User: My target is interleukin-1, a cytokine, and my binder is a nanobody. Where do they meet?

Target: MGQVSWDGVLEAQTTSNHLCIFQTPQHFCPSLCVALTTWPFLPLGPGDSGGRGPLLISAGPQTWEVSDRDQQVWILQGETLVMVPRSSNVTPATVTILPCKYPESLEQGRGVPIYLGTQDPDMCLFCEEMDGWPRLWLKEQNILDLYNQVGPVRPFLFYHSRDGNTSTFESVAFPGWLIASSQVGQPIFLTSDLGTTNNTNFYLNLKA

Starting nanobody: EVQLVESGGGLVQAGGSLRLSCVASGIIFNLNFMAWYRQPPGNERDWVATIFLDLTRYADSVKGRFTVSRDNAKNTLYLQMNSLEPEDTATYYCWDIILNIWGQGTLVTVSS

Predicted complex (target, then binder):
């Protein structure tokens, strides 16, 4: 199956006033509207089948490591994510991912809109224009707070697309600009130039 | 490599029931954000049901007849389909929303 774009997915039916704080096993709230023809836009209500009993995700969202095909991994260095070679002395960043609950207000056909962050410390990637250019920043931010907002928090959203086993992350706020890496030890950044020196294809490796 | 494999499709009479399974393989896999879609012959892919952490939602056309569930210990997503109608004939796909990966699908044919 090739990439299935966000706009190629049918919308679920929307019911007004069902949107609120999403319920987690702990305290997120009960009502979301059902999206009519897209993936999960949830009106909250009864519907805890199959998830009966707490799904205790003790650290919150599922976590990942990010790498490229040359065995470079994302590490958290201060308030930046940098690419370094994997080794026993390197601790890959613990990356968090949550979907946006409001895809219908976003551009279709560009991938699944997700929030992208780190754990320990809790940071989120976001995009903002500086000096006339889109820039990638890492900001102290709880990813669940973004997920629970009523509506998409566009500077923090990325369209996640897959090509085989690799992923790309395109800024929602700045279409055409992707998360990229270039040289060992340098921060990841945004680029619209998909030339030979910039890598925009990353592996997501699940952490148990 | 993480893969999703659907099973449980087949030929069934109208009014019958089927239970579809979607087994995630590979590294340990969390089924927190999953969906079922279906593609009727010659038509576009339609949303069926979603699990979003502890919440489940259904398309109006299947509400009350279909139930989505998961068993994380078995890395399996289920779709229980009851009171099947010929209009439910389709290839059914499971989708991991975070990874943006799809299974290969399982065909359900509902005869009159």
């Amino acid at each position: 199956m090739g990439q299935v774009s966000w706009d190629g997915v049918l919308e679920a039916q929307t019911t007004s006033n069902h949107l609120c704080i999403f319920q987690t096993p702990q305290h997120f709230c009960p009502s979301l509207c059902v999206a009519l023809t897209t993936w999960p836009f949830l009106p909250l209500g009864p519907g805890d089948s199959g998830g009966r009993g707490p799904l205790l995700i003790s650290a919150g969202p599922q976590t990942w490591e990010v790498s490229d095909r040359d065995q470079q991994v994302w590490i958290l260095q201060g308030e930046t994510l940098v690419m370094v070679p994997r080794s026993s002395n390197v601790t890959p960043a613990t990356v968090t991912i949550l979907p946006c609950k409001y895809p219908e207000s976003l551009e279709q056909g560009r991938g699944v809109p997700i929030y992208l962050g780190t754990q320990d410390p809790d940071m989120c990637l976001f995009c903002e224009e500086m000096d006339g250019w889109p820039r990638l920043w890492l900001k102290e931010q709880n990813i669940l707070d973004l997920y629970n907002q009523v509506g998409p928090v566009r500077p923090f959203l990325f369209y996640h697309s897959r090509d085989g086993n690799t992923s790309t992350f395109e800024s929602v706020a700045f279409p055409g600009w992707l998360i990229a890496s270039s040289q060992v030890g340098q921060p990841i950044f945004l680029t619209s130039d998909l030339g030979t020196t910039n890598n925009t294809n990353f592996y997501l490796n699940l952490k148990a | 490599e993480v893969q999703l494999v659907e099973s449980g499709g087949g030929l069934v009479q109208a009014g019958g029931s089927l239970r579809l399974s979607c087994v995630a393989s590979g590294i340990i896999f969390n089924l927190n954000f999953m969906a079922w879609y279906r593609q009727p012959p010659g038509n576009e892919r339609d949303w069926v049901a979603t699990i979003f952490l502890d919440l489940t939602r259904y398309a109006d056309s299947v509400k009350g007849r279909f139930t989505v569930s998961r068993d994380n210990a078995k890395n399996t997503l289920y779709l229980q389909m009851n009171s099947l109608e010929p209009e439910d004939t389709a290839t059914y796909y499971c989708w991991d929303i975070i990874l943006n990966i799809w299974g290969q699908g399982t065909l359900v044919t509902v005869s009159s």

Reply: The site centres on a largely hydrophobic target patch of Trp39, Trp64, Ile97, Leu98, Pro99 and Tyr147, bordered by Arg162 and the loops around Leu44 and Gln62. Numbering is sequential along each chain, with no antibody scheme. Every structure and binding outcome here is computed, not measured.

User: The binder's Arg57, in CDR2, rests against target Leu44. Is it correct that R57I outperforms the starting design?

Reply: No, it is predicted to underperform badly. No reliable pose emerges, but short, branched isoleucine may be a poor substitute for a long, charged side chain here.

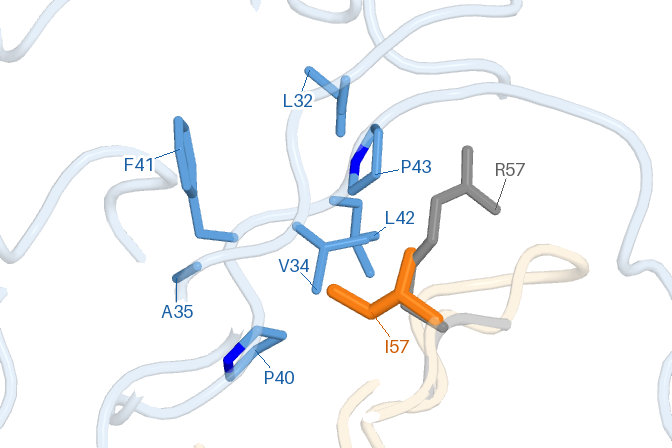
R57I is overlaid on the earlier pose near target Pro40, Leu42 and Pro43, with the old side chain gray, the new one orange and target residues blue. The close-ups each come from a single predicted structure, whose polar contacts are dashed; the text goes by what most predictions agree on, which may be fewer bonds.

User: In CDR2, Asp54 has no steady contact and Thr56 grazes target Asp48 and Ser49, while CDR3's Ile101 meets target Arg162. Would you expect D54N+T56V+I101K to destabilise the complex?

Reply: Yes, severe destabilisation is predicted. The mutant cannot be placed confidently, and the three effects cannot be separated. The starting design remains the current lead.

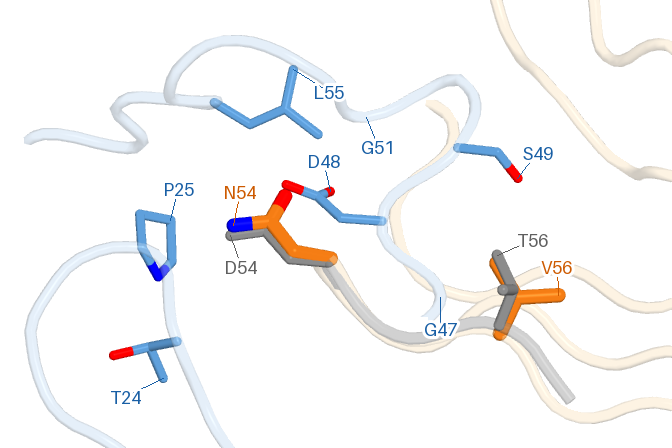
D54N+T56V is overlaid on the earlier pose near target Asp48, Ser49 and Leu55.

User: In CDR1, Phe29 brushes target Gln62 and Leu206, and Asn30 leans on that glutamine. Binder Arg57 still meets target Leu44. Does F29S+N30R+R57K weaken binding?

Reply: No, it strengthens predicted binding and becomes the current lead. In a shifted pose, Arg30 hydrogen-bonds to the target backbone at Gly60 and Pro61, Lys57 meets target Pro43, and Ser29 skims target Gln62. Arginine's reach and hydrogen-bond donors plausibly suit that loop, though no single mutation can take the credit.

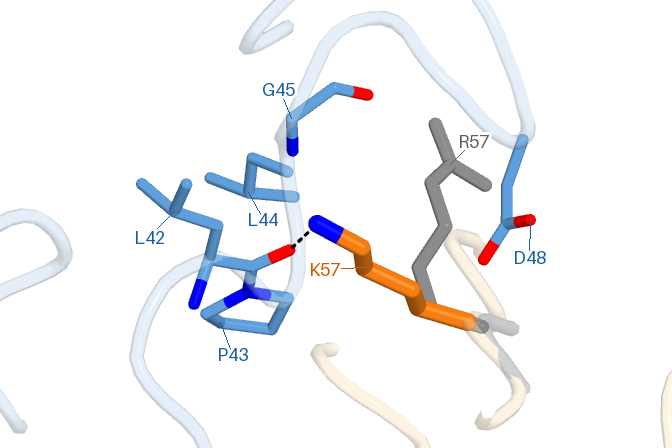
R57K is shown near target Pro43 and Leu44, with the old binder laid onto the new pose.

User: CDR2's Leu53 now contacts target Leu55 and Tyr147. In your opinion, does L53F push affinity up or down?

Reply: Neither direction, by the prediction, so leucine stays. The ring meets target Ile57 and Leu98, while binder Arg30 loses its bond to target Pro61. One set of hydrophobic contacts seems to replace another.

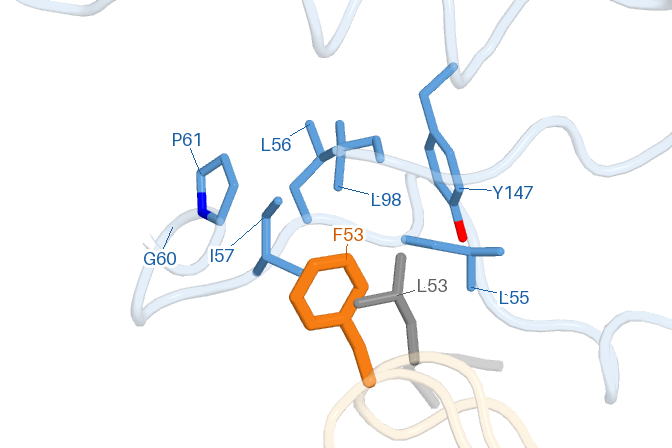
L53F is shown among target Leu55, Ile57, Leu98 and Tyr147.

User: CDR3's Ile98 nestles among target Trp64, Ile97, Leu98 and Pro99, its backbone hydrogen-bonding to target His160. What's the likely effect of I98T?

Reply: A large predicted loss in binding, with no dependable pose. Threonine is smaller and polar, so it probably underfills this greasy spot and buries a hydroxyl.

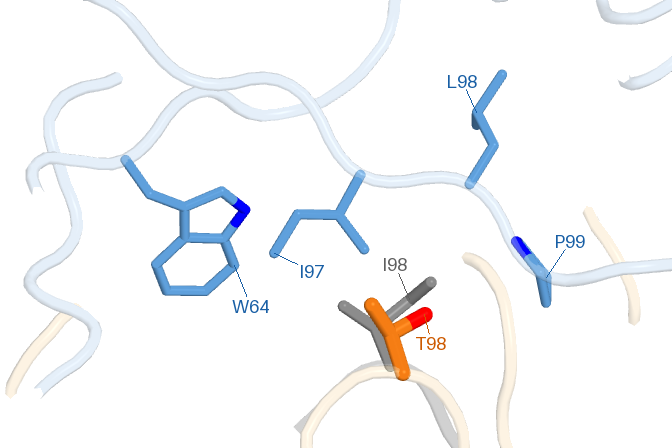
I98T is overlaid on the earlier pose beside target Trp64, Ile97, Leu98 and Pro99.

User: CDR1's Ile27 touches target Leu206. Is I27V an upgrade or a downgrade?

Reply: Neither; it is modelled as a sideways move and isn't kept. The pose shifts and the shorter valine has no steady contact, suggesting that this packing contributes little.

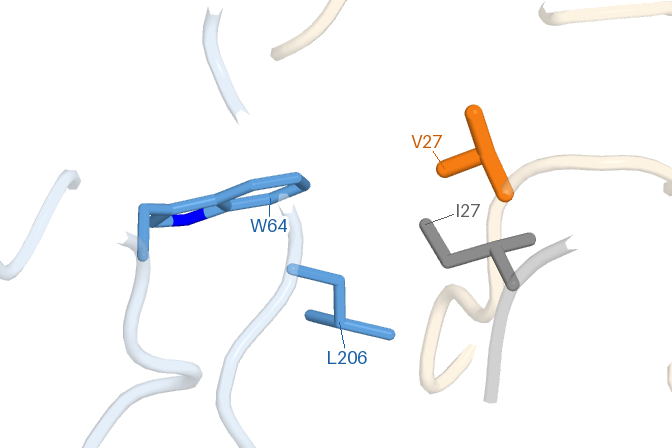
I27V is shown near target Trp64 and Leu206.

User: Binder Ile101 lies against target Arg162. Is it fair to say I101Q outperforms the current lead?

Reply: No, it is predicted to underperform. Glutamine hydrogen-bonds to that arginine, but the pose shifts and binder Arg30 loses its bond to target Pro61. The new bond, competing with water, may not repay the lost nonpolar packing.

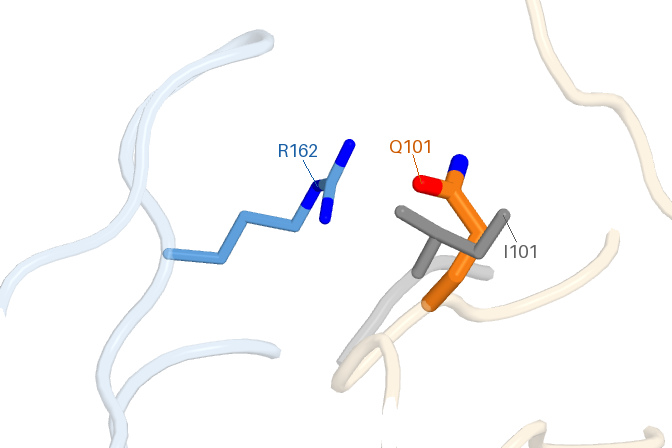
I101Q is shown beside target Arg162.

User: CDR2's Tyr58 makes no consistent target contact. Would you expect Y58F to destabilise the complex?

Reply: No, computed stability stays about the same. The pose shifts, but phenylalanine finds no steady partner either, so the hydroxyl appears dispensable. The current lead stands.

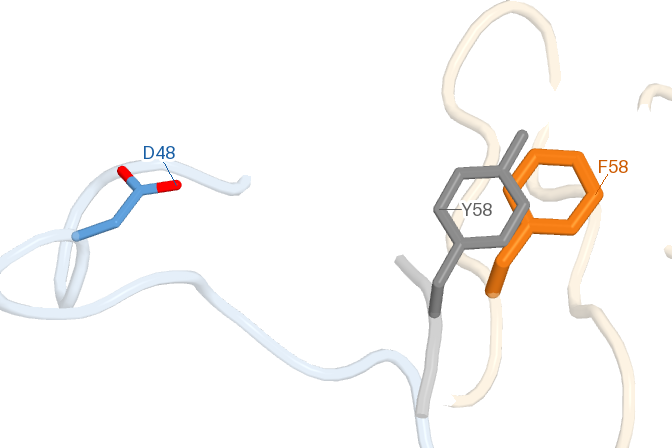
Y58F is shown with target Asp48.

User: Does Y58V, which removes that uninvolved ring altogether, weaken binding?

Reply: No, predicted binding looks unaffected. Valine also lacks steady contact in a shifted pose, so this side chain probably lies outside the working interface. Tyr58 stays.

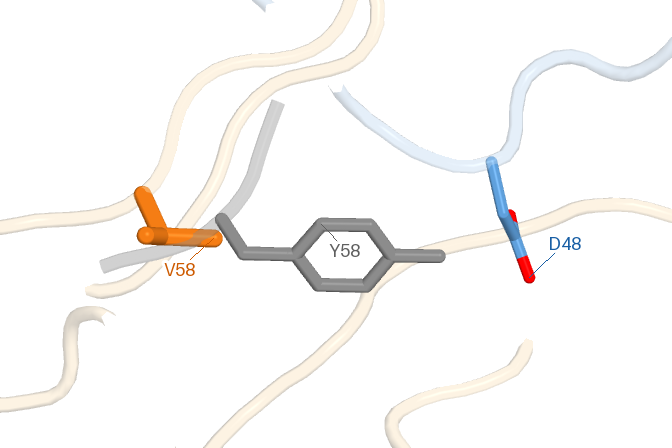
Y58V is shown with target Asp48.

User: Binder Lys57 rests on target Pro43. Would you say K57I moves affinity up or down?

Reply: Sharply down in the prediction, with no trustworthy pose. Isoleucine fares badly in place of both arginine and lysine, suggesting that this position favors length, flexibility or positive charge.

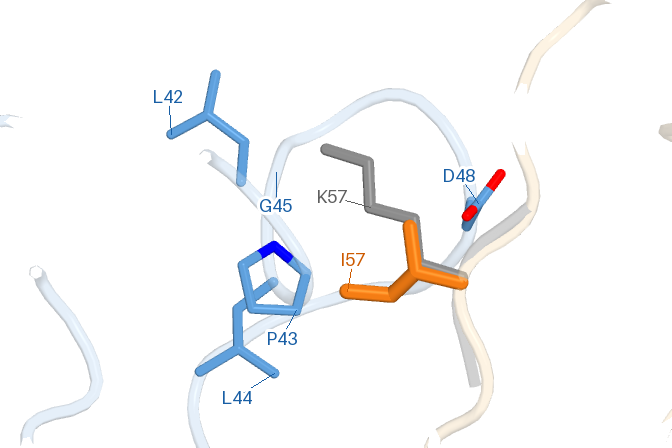
K57I is overlaid on the earlier pose near target Pro43, Leu44 and Asp48.

User: The binder's Leu55, in CDR2, only grazes target Leu44, Ser49 and Gly51. What's the likely effect of L55E?

Reply: A predicted gain in binding, making this mutant the current lead. The pose shifts and Glu55 just reaches target Lys101, although binder Arg30 loses its bond to target Pro61 and binder Asn100 its packing against target Arg162. Trading an underused hydrophobic group for a negative charge near lysine may help, but so faint a contact leaves that uncertain.

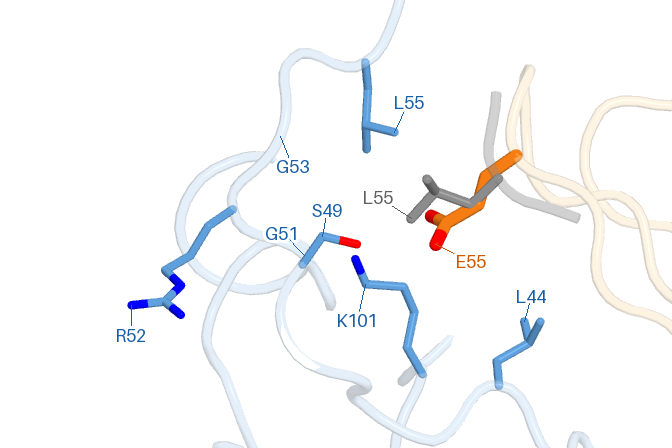
L55E is shown near target Leu44, Ser49, Gly51 and Lys101.

User: CDR1's Phe33 sits against target Leu98, Pro99 and Tyr147. Is F33Y an upgrade or a downgrade?

Reply: A predicted downgrade. Tyrosine keeps the same partners in a shifted pose, so the contacts don't explain it. Its hydroxyl may be awkward to accommodate on this nonpolar surface.

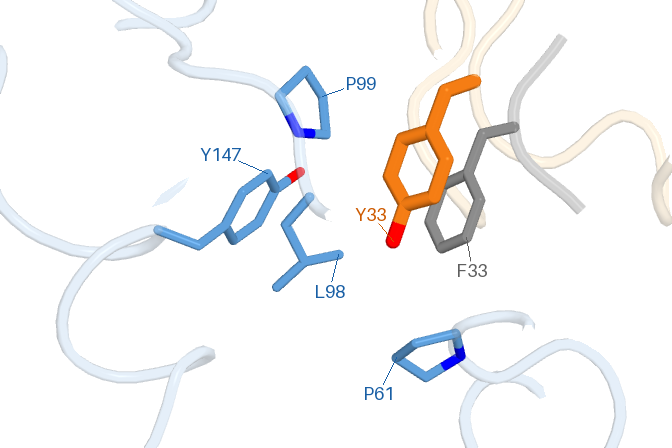
F33Y is shown against target Leu98, Pro99 and Tyr147.

User: CDR2's Phe52 contacts target Leu44, Pro99, Lys101 and Tyr147. Is it correct that F52M outperforms the current lead?

Reply: No, modelled performance is on par, so it isn't adopted. The pose shifts and methionine keeps all those partners except Leu44, suggesting that an aromatic ring is unnecessary here.

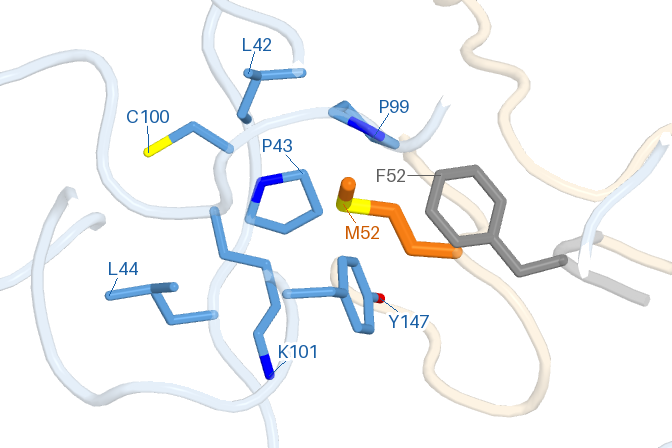
F52M is shown among target Leu44, Pro99, Lys101 and Tyr147.

User: Back at binder Phe33, on target Leu98, Pro99 and Tyr147, would you expect F33L to destabilise the complex?

Reply: Yes, the prediction is far worse, with no convincing pose. Taken with the tyrosine result, this suggests that the patch prefers a broad, flat ring without a polar tip.

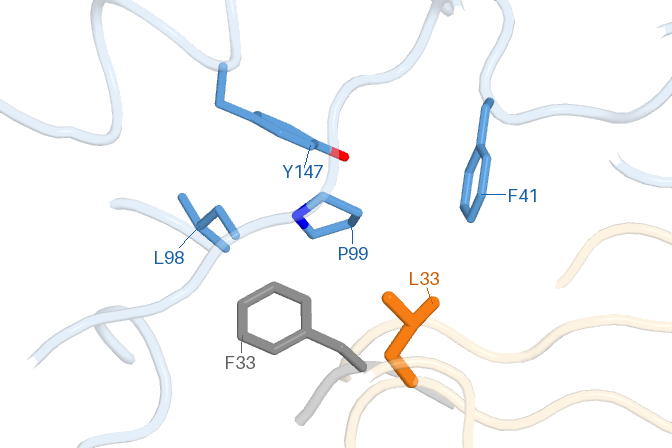
F33L is overlaid on the earlier pose beside target Leu98, Pro99 and Tyr147.

User: Binder Ser29 lightly touches target Gln62. Does S29N weaken binding?

Reply: No, computed binding looks unchanged, and serine stays. The pose shifts, but asparagine only brushes target Gln62 and Leu206, probably too lightly to matter.

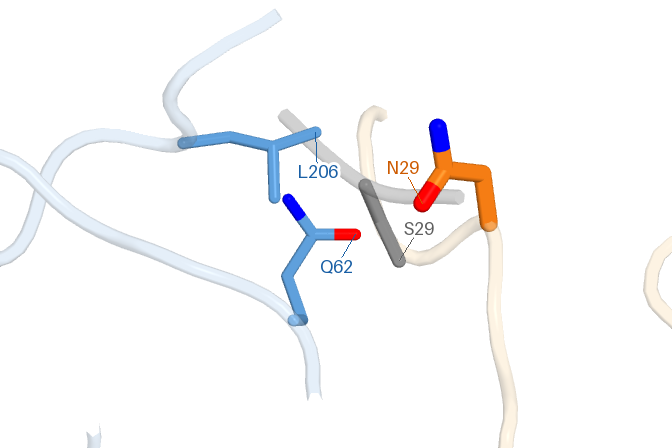
S29N is shown near target Gln62 and Leu206.

User: Binder Ser29 and Asp54 skim target Gln62 and Leu56 respectively, and binder Lys57 now rests on target Leu44. What's your view of S29H+D54Y+K57V: affinity up or down?

Reply: Down, according to the prediction. The binder adopts a different pose, with Tyr54 on target Trp39, Val57 on target Trp6 and His29 grazing target Gln62. Losing the lysine may contribute, given the isoleucine results, but this mutant doesn't isolate it.

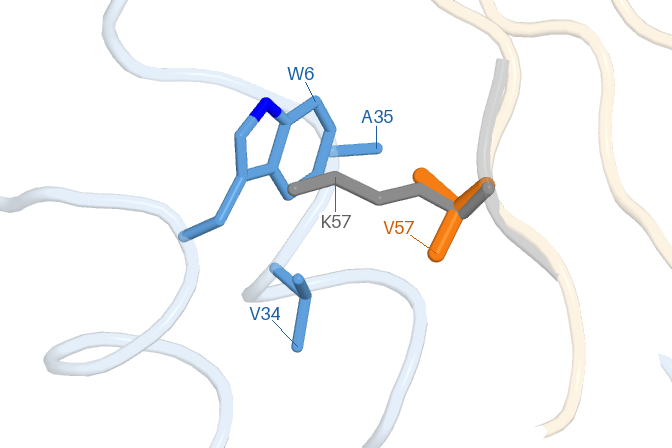
K57V is shown near target Trp6, Val34 and Ala35, with the old binder laid onto the new pose.

User: Binder Phe52 still meets target Leu44, Pro99, Lys101 and Tyr147. What's the likely effect of F52L?

Reply: A gain in predicted binding, so this becomes the current lead. Of those partners, leucine keeps only Lys101. As the pose shifts, binder Arg30 regains its bond to target Pro61 and binder Ser29 settles against target Leu206, while binder Ile27, Trp95 and Asn100 lose contacts. Compact, branched leucine may let CDR1 seat better than phenylalanine or the longer methionine does.

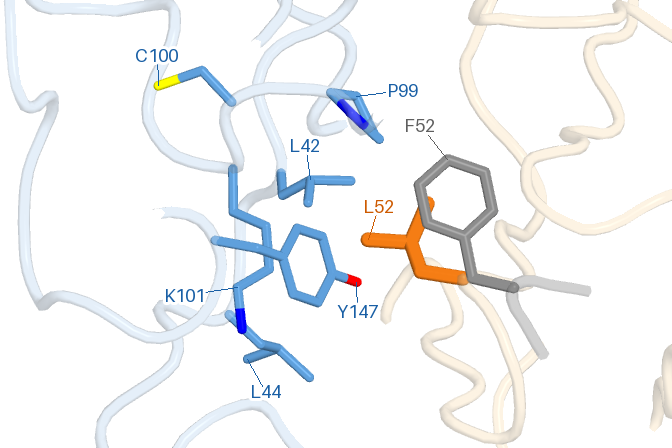
F52L is shown among target Leu44, Pro99, Lys101 and Tyr147.

User: Binder Ile98 presses against target Ile97, Leu98 and Pro99, with its backbone bonded to target His160. Is I98L an upgrade or a downgrade?

Reply: A large predicted downgrade. Leucine keeps the backbone bond but loses target Leu98. The pose shifts, binder Ser29 leaves target Leu206, and binder Arg30 loses its bonds to target Gly60 and Pro61. Since threonine also fares badly, this spot seems to need both isoleucine's shape and its hydrophobicity.

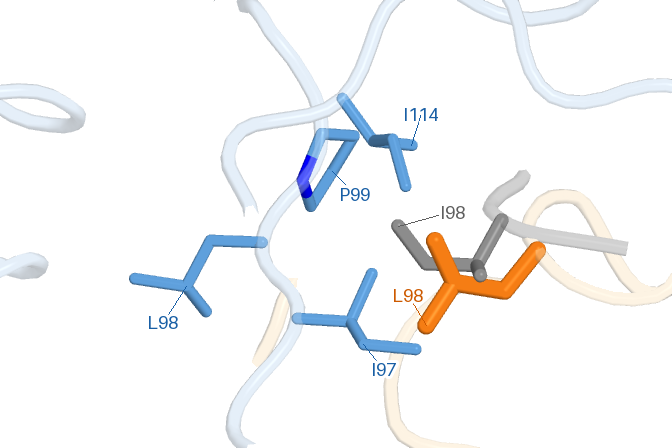
I98L is shown beside target Ile97, Leu98, Pro99 and Ile114.

User: Which design comes out best overall?

Reply: The one carrying F29S+N30R+F52L+L55E+R57K, which is predicted to bind far better than the start and has a confidently modelled interface.

Final nanobody: EVQLVESGGGLVQAGGSLRLSCVASGIISRLNFMAWYRQPPGNERDWVATILLDETKYADSVKGRFTVSRDNAKNTLYLQMNSLEPEDTATYYCWDIILNIWGQGTLVTVSS

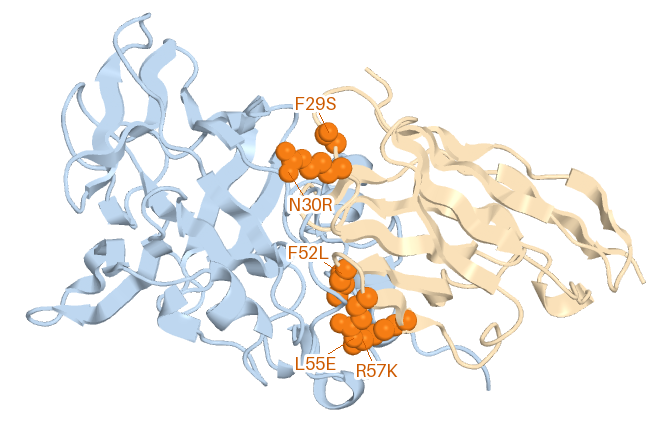
The final complex shows the target in pale blue, the binder in pale orange and the side chains changed from the start as orange spheres.

User: What does this target want from a binder?

Reply: The predictions favor a closely fitted hydrophobic centre, with binder Ile98 and Phe33 against target Leu98 and Pro99. Binder Trp95 and Ile97 cover target Trp39, and binder Leu99 meets target Trp64, though these positions are untested.

Around that centre, they favor a binder with compact leucine at 52, glutamate at 55 near target Lys101, a long, positive side chain at 57, and nonpolar isoleucine at 101. Binder Arg30 bonds to the target backbone from Ala59 to Pro61, although its benefit appears only in combination.

The single swaps at binder positions 27, 29, 53 and 58 change little. The predictions disfavor reshaping Ile98 or Phe33, adding polarity at either or at 101, and putting a short, branched hydrophobic residue at 57.